Designing a nanobody against a SAR202 methyltransferase domain

The target is the methylated-DNA-[protein]-cysteine S-methyltransferase DNA binding domain-containing protein from a SAR202 cluster bacterium.

Target sequence: MINCANKLPNTFEKIYAVVSSIPLGLVMTYSQVALYSGVTNPRLVGNALFKLNENNRNIPWQRVVNSRGRISDRSQEQMKNQKNLLESEGVCFDENDRIDLDIYGV

Starting nanobody, numbered sequentially: EVQLVESGGGLVQAGGSLRLSCAASGSIAGAAAVGWYRQAPGKQRVVVASILRHGIPAYSNSVKGRFTISRDNAKNTVYLQMNSLKPEDTAVYYCWLFFGPFLQYWGQGTQVTVSS

A model of the two together, with the target as the first chain:
Amino acid sequence: MINCANKLPNTFEKIYAVVSSIPLGLVMTYSQVALYSGVTNPRLVGNALFKLNENNRNIPWQRVVNSRGRISDRSQEQMKNQKNLLESEGVCFDENDRIDLDIYGV
Amino acid sequence: EVQLVESGGGLVQAGGSLRLSCAASGSIAGAAAVGWYRQAPGKQRVVVASILRHGIPAYSNSVKGRFTISRDNAKNTVYLQMNSLKPEDTAVYYCWLFFGPFLQYWGQGTQVTVSS
């Protein structure tokens, strides 16, 4: 079923619910969020998180990382901001800017 | 069906200490996180502290340095030592177990009241 309406897809709300559930000190990968949200395409997770500025939602977007345990490529300021938020939550990055998903992953 | 029972709440003077306990009816060893949330009157329930499956603690900024979370897997019990208590720490404190977004357990809550 294809949604043609001018409103946010139901899948975005499912994604936001899953991301909101990520506990302090833990992270999920985009694929994990997609799996729990019932969506097949992890790109939709990225799209939903990008739309957060427009939604004015207070959701812990910083807790979503790629499958290698790295912050996704974006502006250096945005990457630094996400890293700072995760570090303040107790998440450690190694010398290659990777998070140990066995320790910090859901 | 895991049941969580909190204890140790009460009335305490500012600067004082309390120790909360949470007994689980089942194993907590497999949880990705166990911890404590609190809810002040008229406010949203917010995280206080959690402890990850490998024993790594995480704290909200408001309690860092004052509160200590620990767990005893043999007793299936989670503890929260609260020192240097402030009136703004007044809330219902909830024990919480997290196995995943759709498998979480909550206690009934225990009241902590810090008087000035």

All structures and binding effects here are computed, and none is measured.

Problem: What follows from changing the nanobody's G to N at position 100, in CDR3?

Solution: Computed binding goes up. Glycine makes no lasting contact, whereas asparagine rests against the target's helical Y36, probably filling unused space. This mutant becomes the reference, the design to beat.

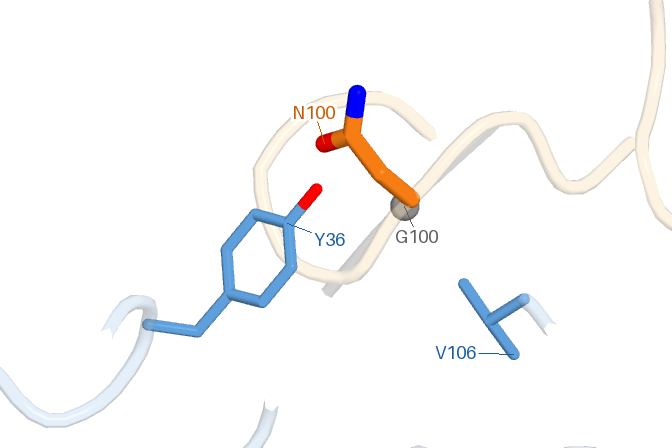
G to N at position 100 near target Y36 and V106, with the old residue gray, the new orange and the target blue. Here and below, any dashes link polar atoms that lie close in one sampled model; the text follows the consensus of the predictions, so the two can differ.

Problem: How do S to T at position 50, in CDR2, and F to L at position 102, in CDR3, fare together?

Solution: The mutant ranks higher and becomes the reference. Serine only grazes target L24, while threonine hydrogen-bonds to its backbone. Leucine keeps phenylalanine's contact with target Y36, and the nanobody's P101 gains target V18. Neither substitution can be credited alone.

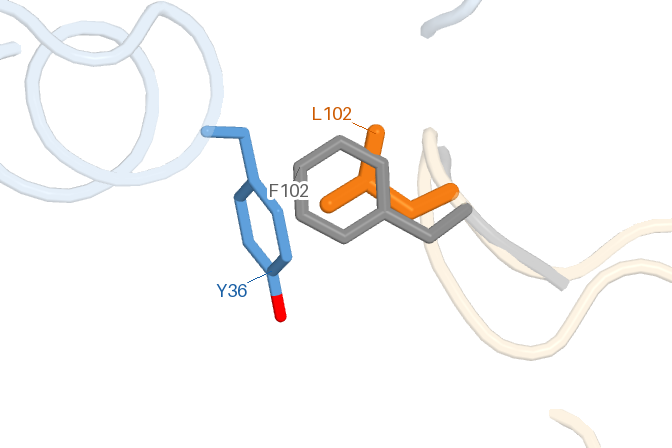
F to L at position 102, with target Y36.

Problem: What about T to Q at position 50?

Solution: It is predicted to bind worse. Glutamine keeps the hydrogen bond and leans on target L24, but the nanobody's V47 and A58 lose that residue, and its L52 loses target Y104. The longer side chain may displace its neighbors.

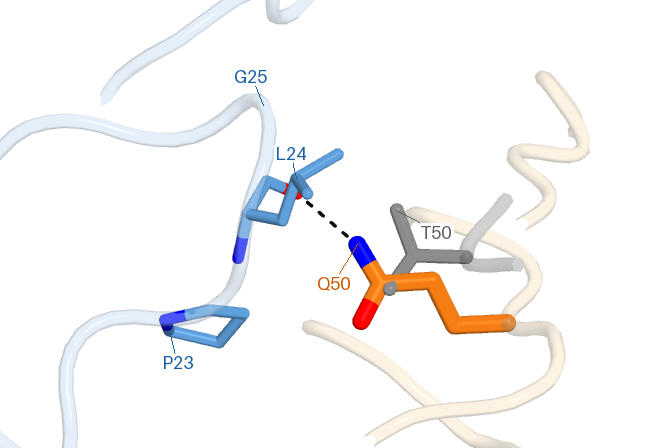
T to Q at position 50, with target P23, L24 and G25.

Problem: What does P to I at position 101, in CDR3, do?

Solution: Computed binding goes down sharply. Isoleucine keeps target M28 and Y36 but trades V18 for S21. The nanobody's N100 loses Y36, its L52 loses G25, and its R53 moves a hydrogen bond from the backbone of target G105 to that of D102. Proline's rigid ring may be what shapes the loop.

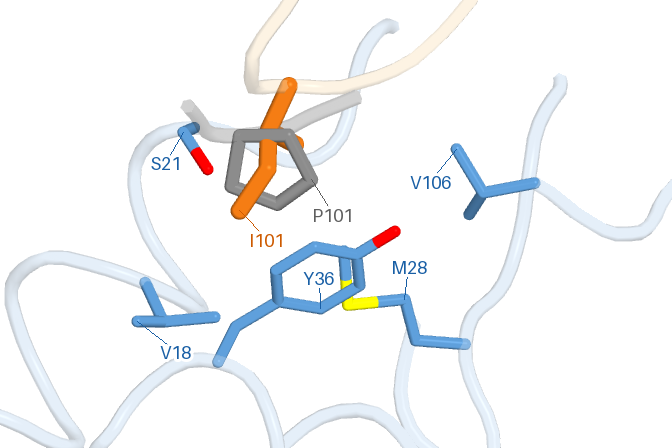
P to I at position 101, with target V18, S21, M28 and Y36.

Problem: And P to S at position 101?

Solution: The mutant ranks lower. Serine holds none of proline's contacts, and the nanobody's R53 loses its bond to target G105. Its N100 swaps packing against target Y36 for a backbone hydrogen bond, apparently too little compensation.

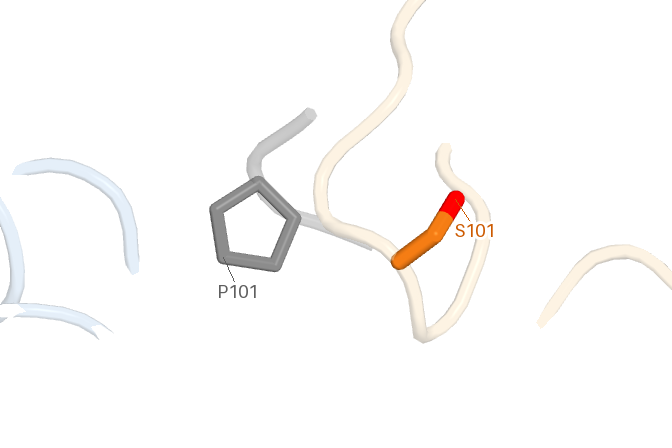
P to S at position 101, with the old binder overlaid on the new pose and no target residue near enough to draw.

Problem: How does N to M at position 100 compare?

Solution: It comes out far behind in the prediction. Methionine still touches target Y36, but the nanobody's L102 loses Y36 and its P101 loses V18. A longer side chain seems to unseat the adjoining loop.

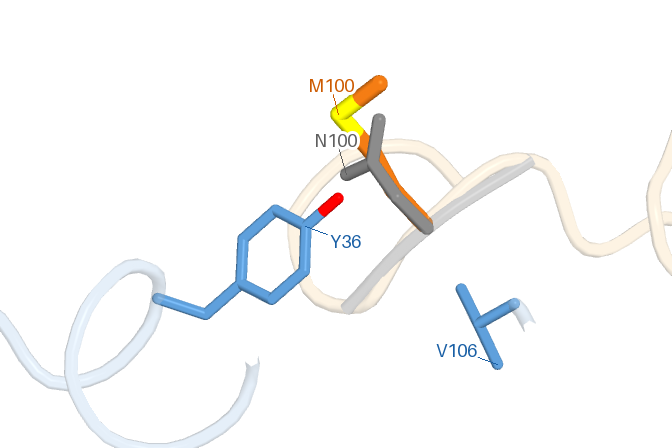
N to M at position 100, with target Y36 and V106.

Problem: What about N to K at position 100?

Solution: This is predicted to be deleterious, though less so than methionine. Lysine also reaches target Y36 and costs the same neighboring contacts, so touching Y36 is evidently not enough.

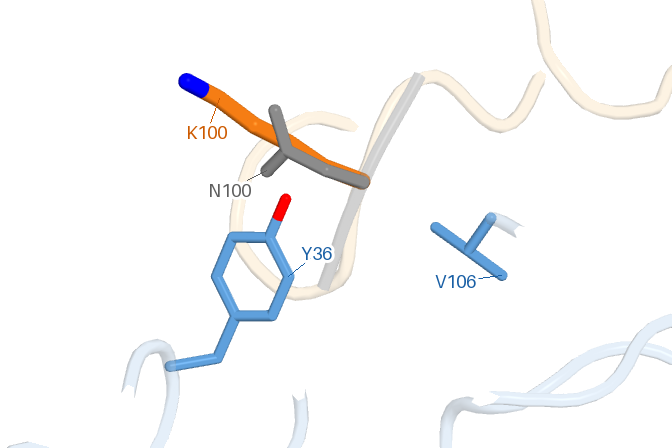
N to K at position 100, with target Y36 and V106.

Problem: What happens in CDR3 with F to W at position 98 and P to T at position 101?

Solution: Computed binding drops steeply. Tryptophan keeps target P23, L26 and V106, exchanging S21 for M28. Threonine retains only Y36, which the nanobody's N100 loses. Removing proline may be enough to explain this, so tryptophan's own effect is unknown.

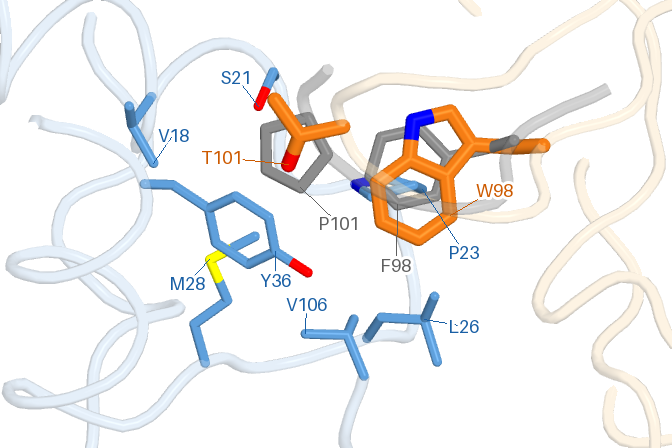
F to W at position 98 and P to T at position 101, with target S21, P23, M28 and Y36.

Problem: How do L to Y at position 52, in CDR2, and L to V at position 102 fare?

Solution: The pair ranks lower. Tyrosine keeps target G25 and L26 and hydrogen-bonds to the L24 backbone, but gives up Y104. The nanobody's T50 and V47 lose L24, and its I56 loses Y104. Valine still meets target Y36. Crowding by the ring is plausible but not isolated.

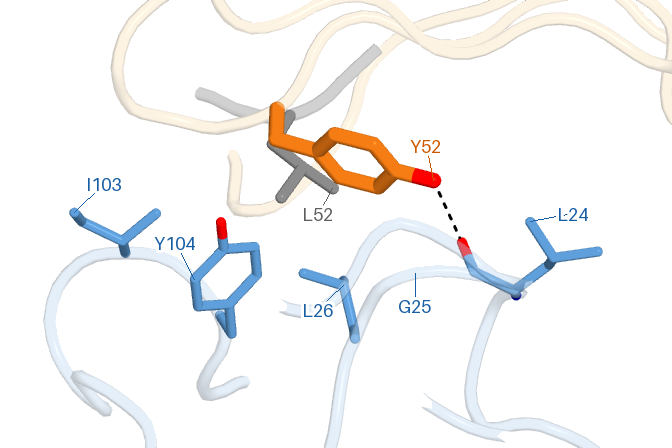
L to Y at position 52, with target L24, G25, L26 and Y104.

Problem: What does L to F at position 52 do alone?

Solution: It is predicted to bind much worse. Phenylalanine keeps target G25 and L26 but loses Y104, as does the nanobody's I56, while its T50 and A58 lose L24. An aromatic ring appears too bulky between these target loops.

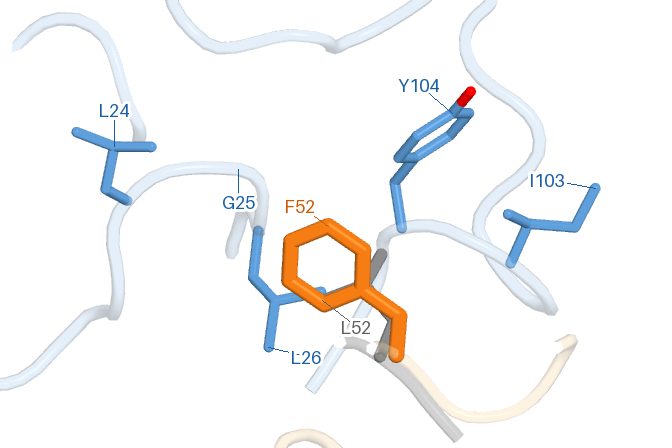
L to F at position 52, with target L24, G25, L26 and Y104.

Problem: What comes of A to M at position 32, in CDR1, with H to L at position 54, in CDR2?

Solution: The pair is predicted to be neutral. Alanine only brushes target L26, whereas methionine reaches V106. Leucine touches target I103 but cannot make histidine's hydrogen bond to the D102 backbone, and the nanobody's R53 loses its bond to G105. Gains and losses may cancel, and the reference stands.

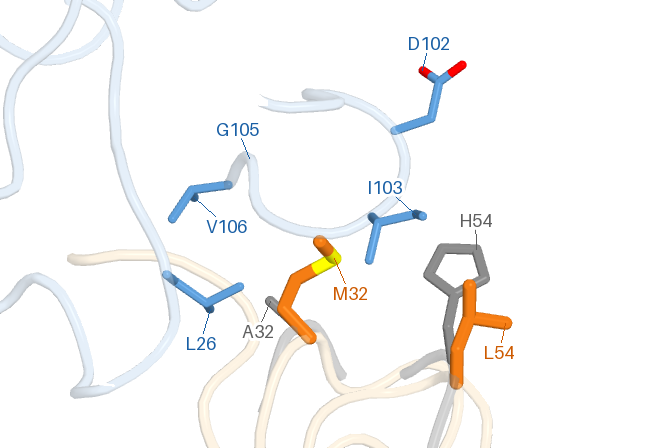
A to M at position 32 and H to L at position 54, with target D102, I103 and V106.

Problem: What about I to V at position 56, in CDR2?

Solution: Computed binding hardly moves, so isoleucine stays. It lies against target Y104, while the shorter valine only skims I103 and Y104, suggesting that this contact contributes little.

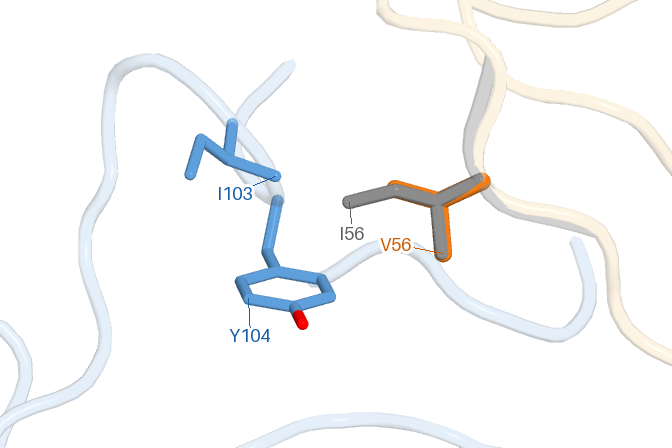
I to V at position 56, with target I103 and Y104.

Problem: How do Y to K at position 59, in CDR2, and N to T at position 100 compare?

Solution: They come out behind in the prediction. Tyrosine scarcely meets target L24, whereas lysine reaches E89 and G90, and threonine keeps Y36. The nanobody's R53 gains a bond to the D102 backbone and its I56 shifts from Y104 to I103, but its V47 and T50 lose L24. Either substitution could be responsible.

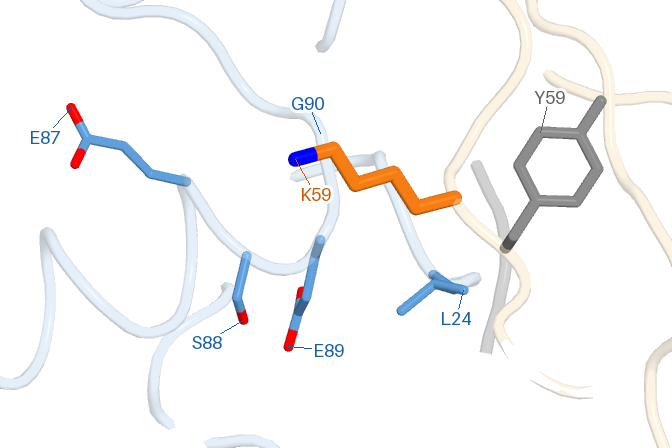
Y to K at position 59, with target L24, E89 and G90.

Problem: What follows from N to L at position 100?

Solution: The mutant ranks far lower. The prediction cannot place it reliably on the target, so contacts offer no explanation. Leucine is close to asparagine in size, hinting that polarity or backbone preference matters too.

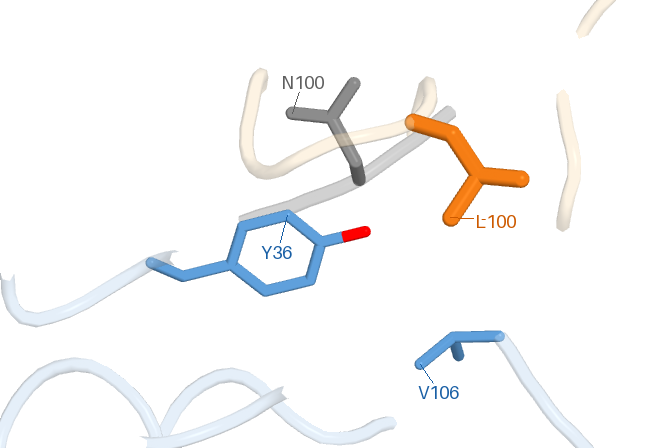
N to L at position 100, with target Y36 and V106.

Problem: What if L to Y at position 52 accompanies L to Y at position 102?

Solution: Computed binding falls a long way. The tyrosines hydrogen-bond to the backbones of target L24 and Y36, respectively, yet the nanobody's T50 loses its bond to L24, its I56 loses Y104 and its P101 loses V18. Alongside Y52, tyrosine at 102 fares worse than valine, perhaps through bulk.

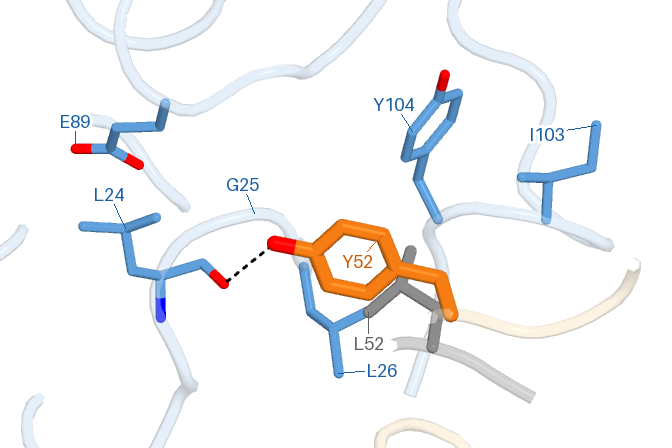
L to Y at position 52, with target L24, G25, L26 and Y104.

Problem: What does L to N at position 52 do?

Solution: It is predicted to be beneficial and becomes the reference. Asparagine keeps target L26, gives up G25 and Y104, and hydrogen-bonds to the I103 backbone. Although the nanobody's R53 loses its bond to G105, a compact amide seems to satisfy the target's backbone without disturbing the nanobody's T50.

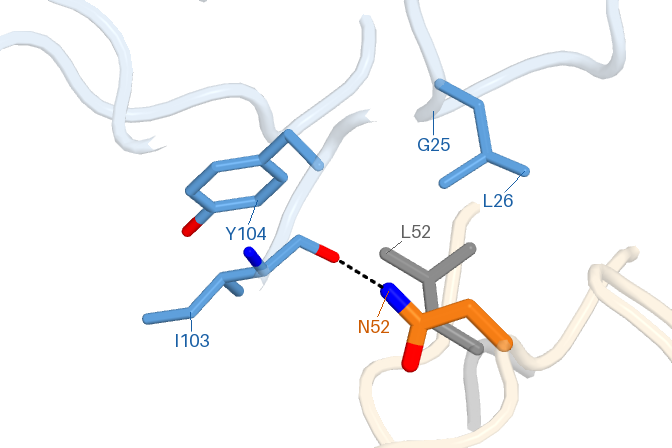
L to N at position 52, with target G25, L26, I103 and Y104.

Problem: How does P to Q at position 101 fare?

Solution: It is predicted to bind worse. Glutamine keeps target M28 and Y36 and hydrogen-bonds to S21, but loses V18, while the nanobody's F98 loses S21. The new bond apparently cannot replace proline's fit.

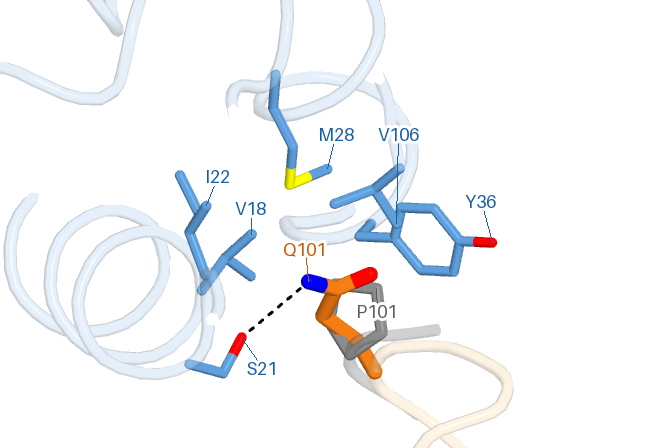
P to Q at position 101, with target V18, S21, M28 and Y36.

The best design carries T50, N52, N100 and L102. It ranks far higher than the start, with a confidently predicted interface.

Final sequence: EVQLVESGGGLVQAGGSLRLSCAASGSIAGAAAVGWYRQAPGKQRVVVATINRHGIPAYSNSVKGRFTISRDNAKNTVYLQMNSLKPEDTAVYYCWLFFNPLLQYWGQGTQVTVSS

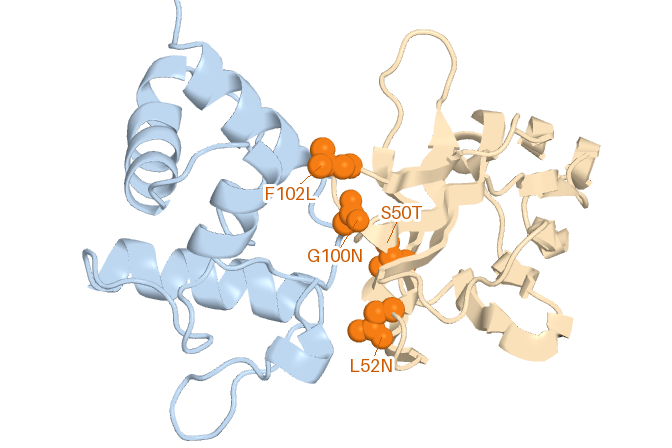
The final complex, with the target pale blue, the nanobody pale orange and the substituted side chains as orange spheres.

The predictions favor compact polar side chains in CDR2 that hydrogen-bond to the target's loop backbone: T50 to L24 and N52 to I103. In CDR3 they favor N100, P101 and L102 around target Y36, with proline also reaching V18 and M28. The nanobody's nonpolar A33, W96 and F98 cover target P23, and its V47 and A58 meet L24, though none is tested alone. Positions 32, 54 and 56 appear more tolerant.

The predictions disfavor glutamine at 50, aromatic rings at 52, long or hydrophobic side chains at 100, and every tested replacement of P101. A new hydrogen bond seems a poor bargain when it costs neighboring residues their hold on target L24 or V18.